Editing a nanobody against an SsgA family regulator

The target was an SsgA family sporulation/cell division regulator, possibly a single domain of it, with this sequence: MPRDPLPAPSDASLAATPTGGDEEGSTAAPAAVEEVLTMRIALGEEAVGEVSTRFRFDPQRPYEVLLTFHLGRPDEADWVFSRELLRDGLTTLSGQGDVKLWPAYCPCHGATLHVALESPHGSALLEVAKSKVQDWLDRTYAQVSEAAEASCGPTDAQLAALLAGGFPTD

The starting design was a nanobody, numbered sequentially along its chain: QVQLQESGGGLVQAGGSLRLSCAASGNTPSNEIIGWYRQAPGKEREFVAAIFSEGSTYYADSVKGRFTISRDNAKNTVYLQMNSLKPEDTAVYYCASLGEGYWGQGTQVTVSS

Nothing was measured in a lab; structures and outcomes alike were computed.

The nanobody lay across the target's strands. Its framework F47 and CDR2 residues F52 and Y58 gathered around target W102, also reaching target L93, A116 and L125. CDR3 residue L98 rested on target A104, while framework W103 lay along target Y105 to P107 and hydrogen-bonded to the Y105 backbone. Binder Y37 and D61 hydrogen-bonded to target H114 and S123, and binder E44 formed a salt bridge with target R40. This design was the first reference, the best so far, on which each variant was built and against which it was judged.

The first variant changed G to R at position 101, in CDR3, and ranked far lower. The glycine had only grazed target Y105, and with arginine the complex could not be modelled reliably. Glycine takes little room and allows unusual backbone angles, and the loop may have needed either property.

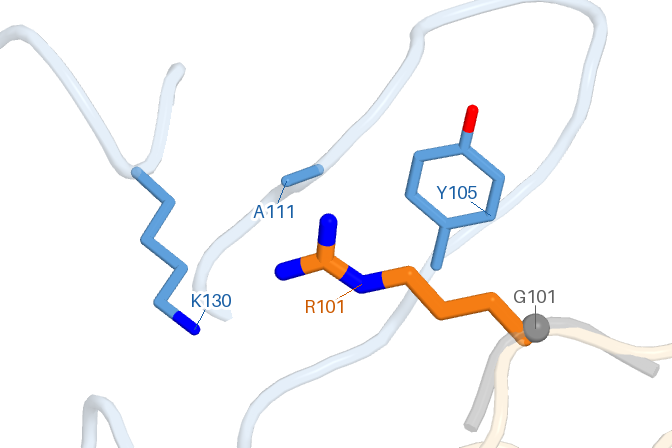
G to R at 101, overlaid on the earlier pose near target Y105, A111 and K130, with the old side chain gray, the new one orange and target residues blue. Dashes in these pictures mark polar contacts in a single prediction; a bond that most other predictions lack is treated as absent in the text.

With S to N at position 56, in CDR2, and G to L at position 101, the modelled interaction got much weaker. The serine had brushed target K100, and no dependable placement emerged for the variant. Leucine might have crowded the space beside target Y105, though the asparagine could also have contributed.

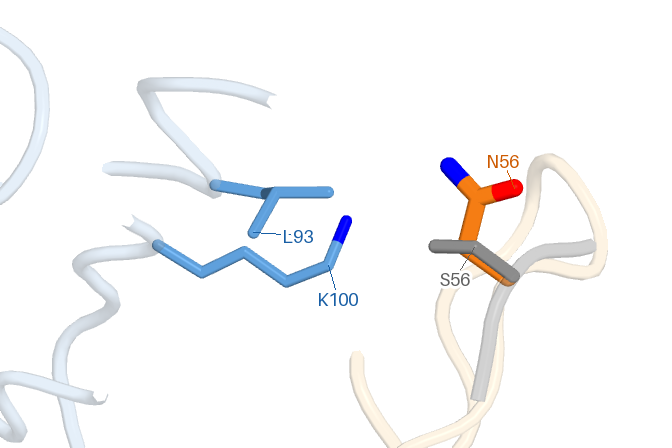
S to N at 56, overlaid on the earlier pose near target L93 and K100.

Pairing S to Y at position 56 with G to R at position 101 was expected to reduce affinity sharply. Two small residues at the rim became bulky, and the binding arrangement turned uncertain. The arginine had done as much alone, so this said little about tyrosine.

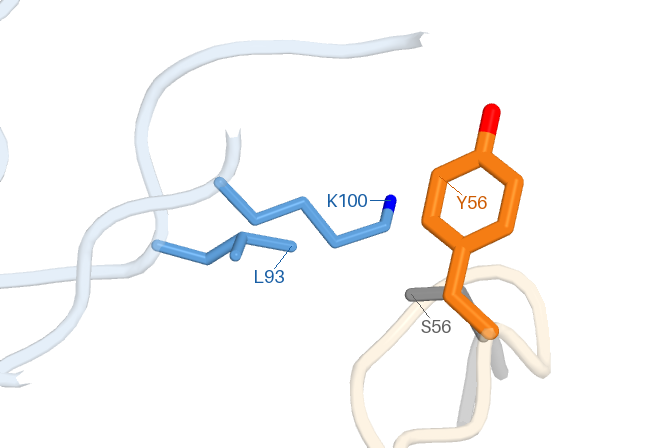
S to Y at 56, superimposed on the earlier pose beside target L93 and K100.

Two CDR2 edits, F to M at position 52 and S to Y at position 56, ranked far worse. The phenylalanine had lain against target L93 and W102, and the variant had no trustworthy pose. Methionine is hydrophobic but lacks a flat ring to set against tryptophan, a possible cost that could not be separated from the added bulk at 56.

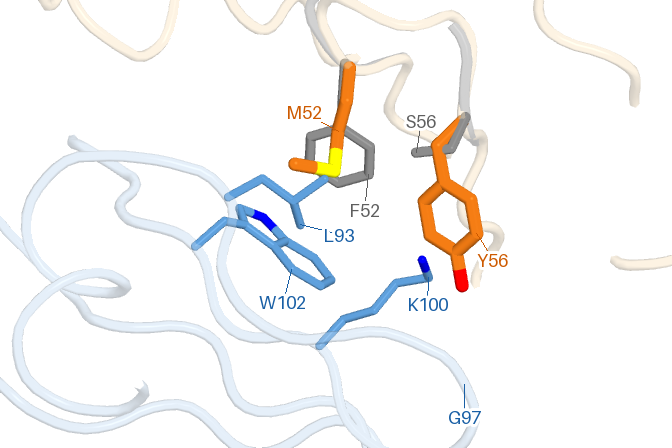
F to M at 52 and S to Y at 56, overlaid on the earlier pose with target L93, G97, K100 and W102.

N to I at position 31, in CDR1, together with L to F at position 98 ranked lower. The asparagine had skimmed target T92 and the leucine had rested on target A104, but the new contacts could not be established. A rigid ring may have fitted poorly at 98, or the loss of a polar group at 31 may have mattered.

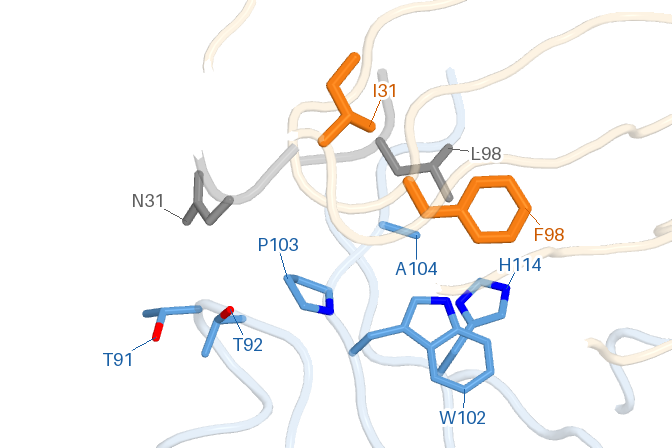
L to F at 98 and N to I at 31, with target T91, T92, W102, P103, A104 and H114.

Changing G to D at position 99, in CDR3, was expected to enhance affinity. The glycine had no consistent contact, whereas the aspartate lightly touched target Y105, and CDR1 residue I33 now leaned on target W102. So light a touch hardly explained the gain; restricting the loop's flexibility may have helped seat its neighbours. This variant became the reference, with I33 also meeting target P103 and the L98 backbone hydrogen-bonding to that of target Y105.

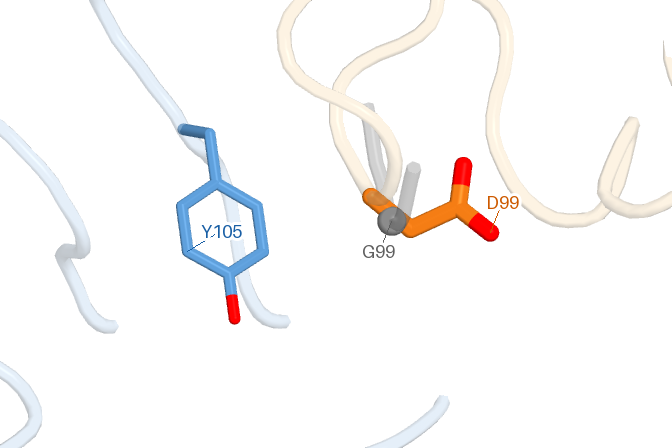
G to D at 99, beside target Y105.

The next variant combined I to F at position 33 with L to R at position 98 and ranked much worse. Both original side chains had made nonpolar contacts, I33 with target W102 and P103, L98 with target A104. With a larger ring at one site and a charge at the other, the pose became unreliable, and either edit could have been responsible.

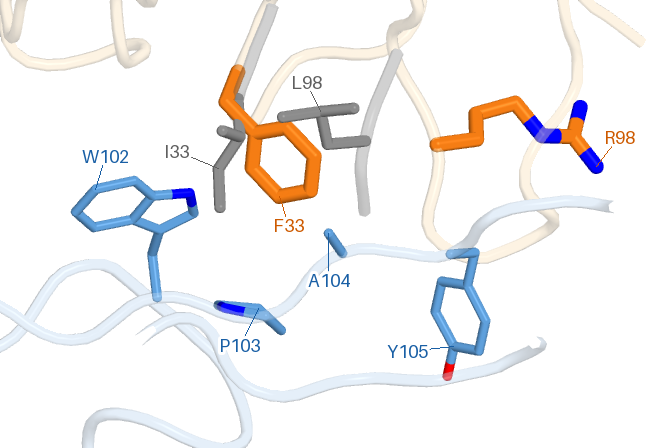
L to R at 98 and I to F at 33, overlaid on the earlier pose with target W102, P103, A104 and Y105.

Y to R at position 58 made the modelled interaction far weaker. The tyrosine had covered target W102 and A116, and no convincing complex formed without it. Although arginine can stack on tryptophan, this largely nonpolar patch apparently suited an uncharged ring better.

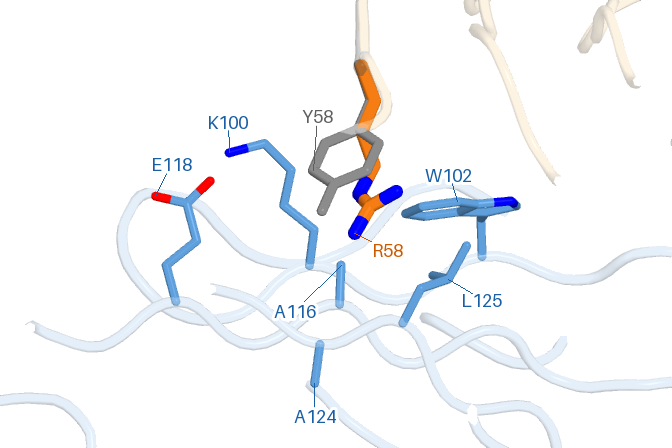
Y to R at 58, superimposed on the earlier pose among target K100, W102, A116, E118, A124 and L125.

F to S at position 52 was expected to reduce affinity greatly. The ring had spanned target L93 and W102, and the nanobody could no longer be placed with confidence. A small polar serine probably left that hydrophobic surface uncovered.

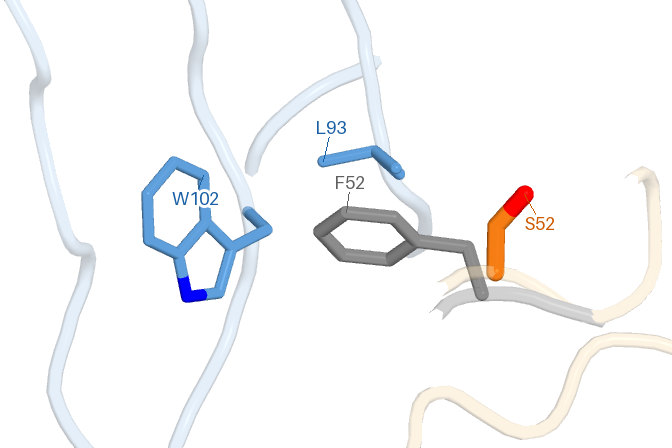
F to S at 52, with target L93 and W102.

A variant with I to L at position 33 ranked far lower. The isoleucine had fitted against target W102 and P103, whereas leucine gave no dependable arrangement. The two match in size and differ in where they branch, suggesting that exact shape mattered here.

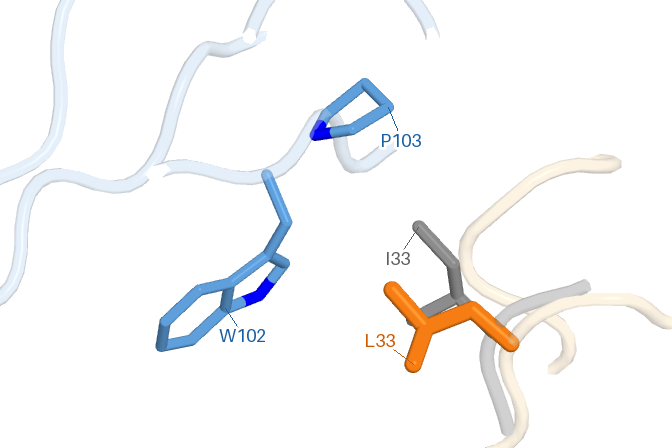
I to L at 33, overlaid on the earlier pose beside target W102 and P103.

I to F at position 33 and G to D at position 101 together weakened the modelled interaction severely. The fit against target W102 and P103 and the light touch on target Y105 gave way to an uncertain pose. Both positions had already proved sensitive to single edits, so neither could be singled out.

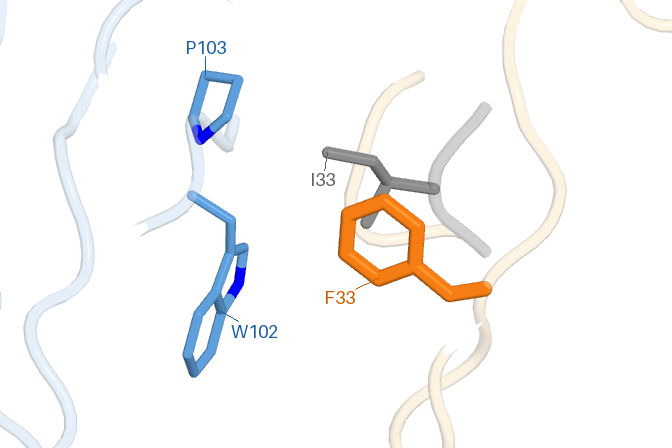
I to F at 33, next to target W102 and P103.

S to V at position 56 with G to F at position 101 ranked far worse. In this reference the serine grazed target L93 and the glycine target Y105. Hydrophobic replacements might have extended those contacts, but the complex was poorly defined, again consistent with a need for glycine at 101.

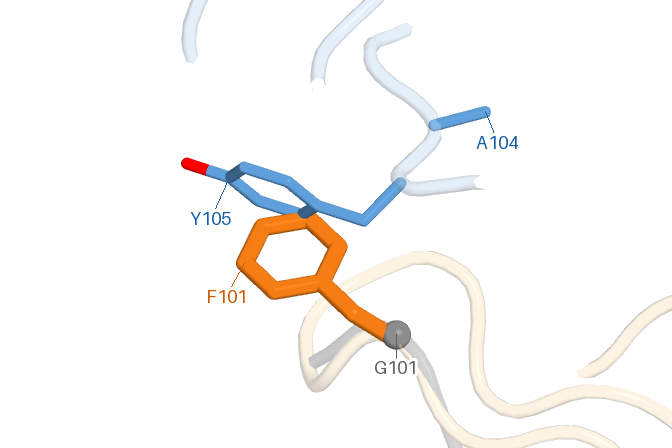
G to F at 101, overlaid on the earlier pose near target A104 and Y105.

Y to F at position 58 and L to G at position 98 left the ranking about the same. The phenylalanine kept target W102 and A116 and added E118, S123 and L125. The glycine gave up side-chain contact with target A104, and its backbone hydrogen bond went to A104 instead of Y105. Elsewhere, binder I33, R45 and D99 picked up target L93, P107 and P103, respectively. Gains may have offset losses, and neither edit was kept.

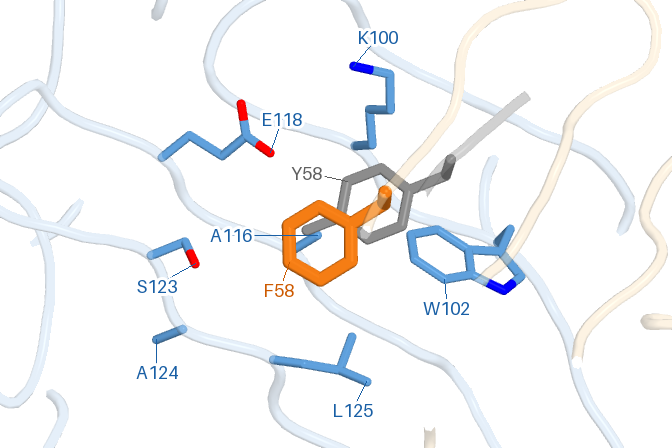
Y to F at 58, among target K100, W102, A116, E118, S123, A124 and L125.

With S to G at position 56 and E to D at position 100, in CDR3, affinity was expected to fall steeply. The serine had only brushed target L93 and the glutamate had no lasting contact, yet the pose became doubtful. The contacts did not explain this, though glycine might have loosened CDR2.

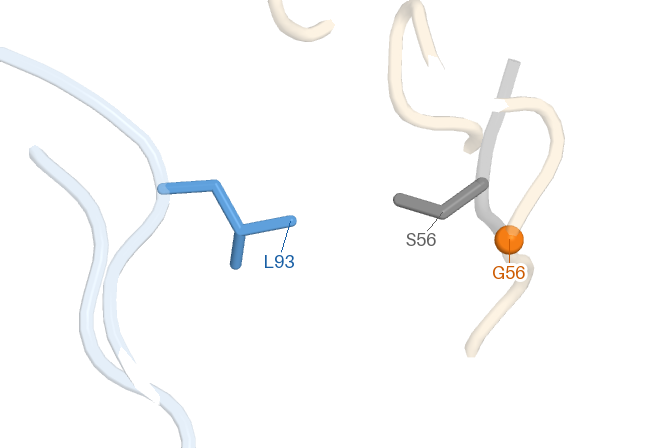
S to G at 56, near target L93.

L to M at position 98 with E to D at position 100 ranked far higher. Like leucine, methionine rested on target A104 and kept the backbone hydrogen bond to target Y105, while position 100 still made no consistent contact. These unchanged contacts did not account for the gain. The flexible methionine may have fitted more closely, or the shorter acid may have steadied the loop. Both edits joined D99 in the new reference.

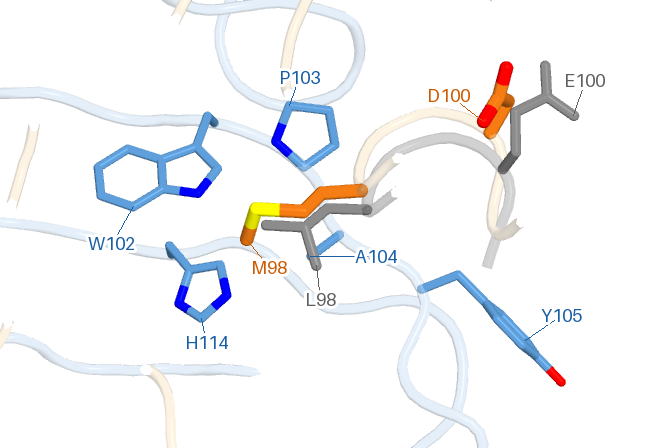
L to M at 98 and E to D at 100, with target W102, P103, A104, Y105 and H114.

I to V at position 33 and D to G at position 100 made the modelled interaction much weaker. Valine kept target W102 but traded P103 for L93, and position 100 stayed out of steady contact. Binder E32 reached target L93, F52 met target K100, and E54 formed a salt bridge with that lysine. However, binder F47 and Y58 both lost target W102, suggesting a shift that the new contacts could not repay.

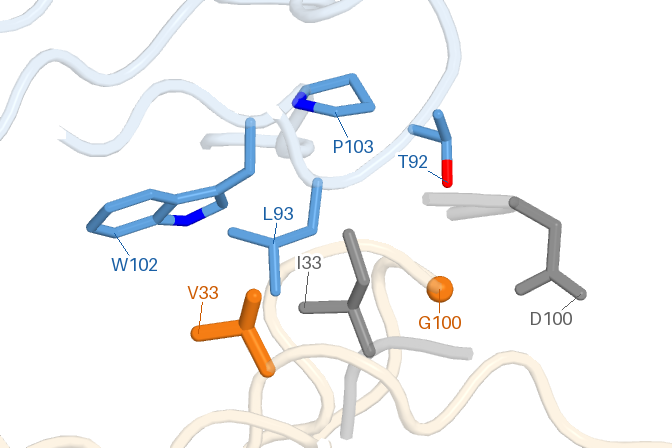
I to V at 33 and D to G at 100, with target T92, L93, W102 and P103.

I to V at position 33 with Y to F at position 58 ranked far worse. Valine again lost target P103, while the phenylalanine left target W102, kept A116 and L125, and added E118 and S123. Once more binder F52 and E54 engaged target K100 and F47 lost target W102. This repeated pattern pointed to the shared valine, although it was never tested alone.

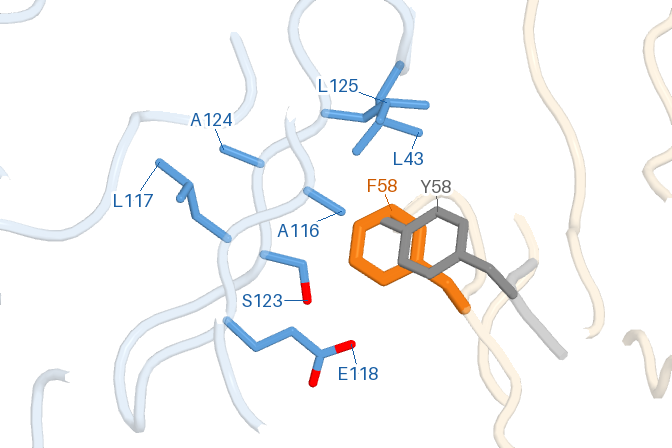
Y to F at 58, with target L43, A116, L117, E118, S123, A124 and L125.

The best design carried L to M at position 98, G to D at position 99 and E to D at position 100. It ranked far better than the start, with moderate confidence in its predicted interface. Its sequence was: QVQLQESGGGLVQAGGSLRLSCAASGNTPSNEIIGWYRQAPGKEREFVAAIFSEGSTYYADSVKGRFTISRDNAKNTVYLQMNSLKPEDTAVYYCASMDDGYWGQGTQVTVSS

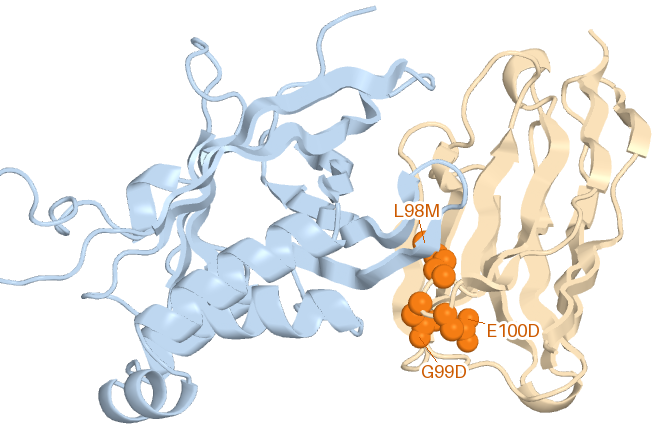
The whole final complex, with the target pale blue, the binder pale orange and side chains that differ from the start as orange spheres.

The predictions favored a binder that surrounded target W102 with hydrophobic side chains: isoleucine at 33, phenylalanine at 47 and 52, and an aromatic ring at 58. Along target A104 to P107 they favored methionine at 98, paired with aspartate at 100, plus aspartate at 99 and glycine at 101. Binder W103 and the backbone of 98 supplied hydrogen bonds to the target Y105 backbone. Binder Y37, E44 and D61 kept their polar links to target H114, R40 and S123, although these positions, like 47 and 103, were never varied.

The predictions argued against reshaping I33, removing the ring at 52, putting arginine at 58 or adding a side chain at 101. Every variant that altered S56 also ranked far lower, though always with another edit present. Above all, they favored keeping target W102 well covered over gaining a salt bridge at the rim.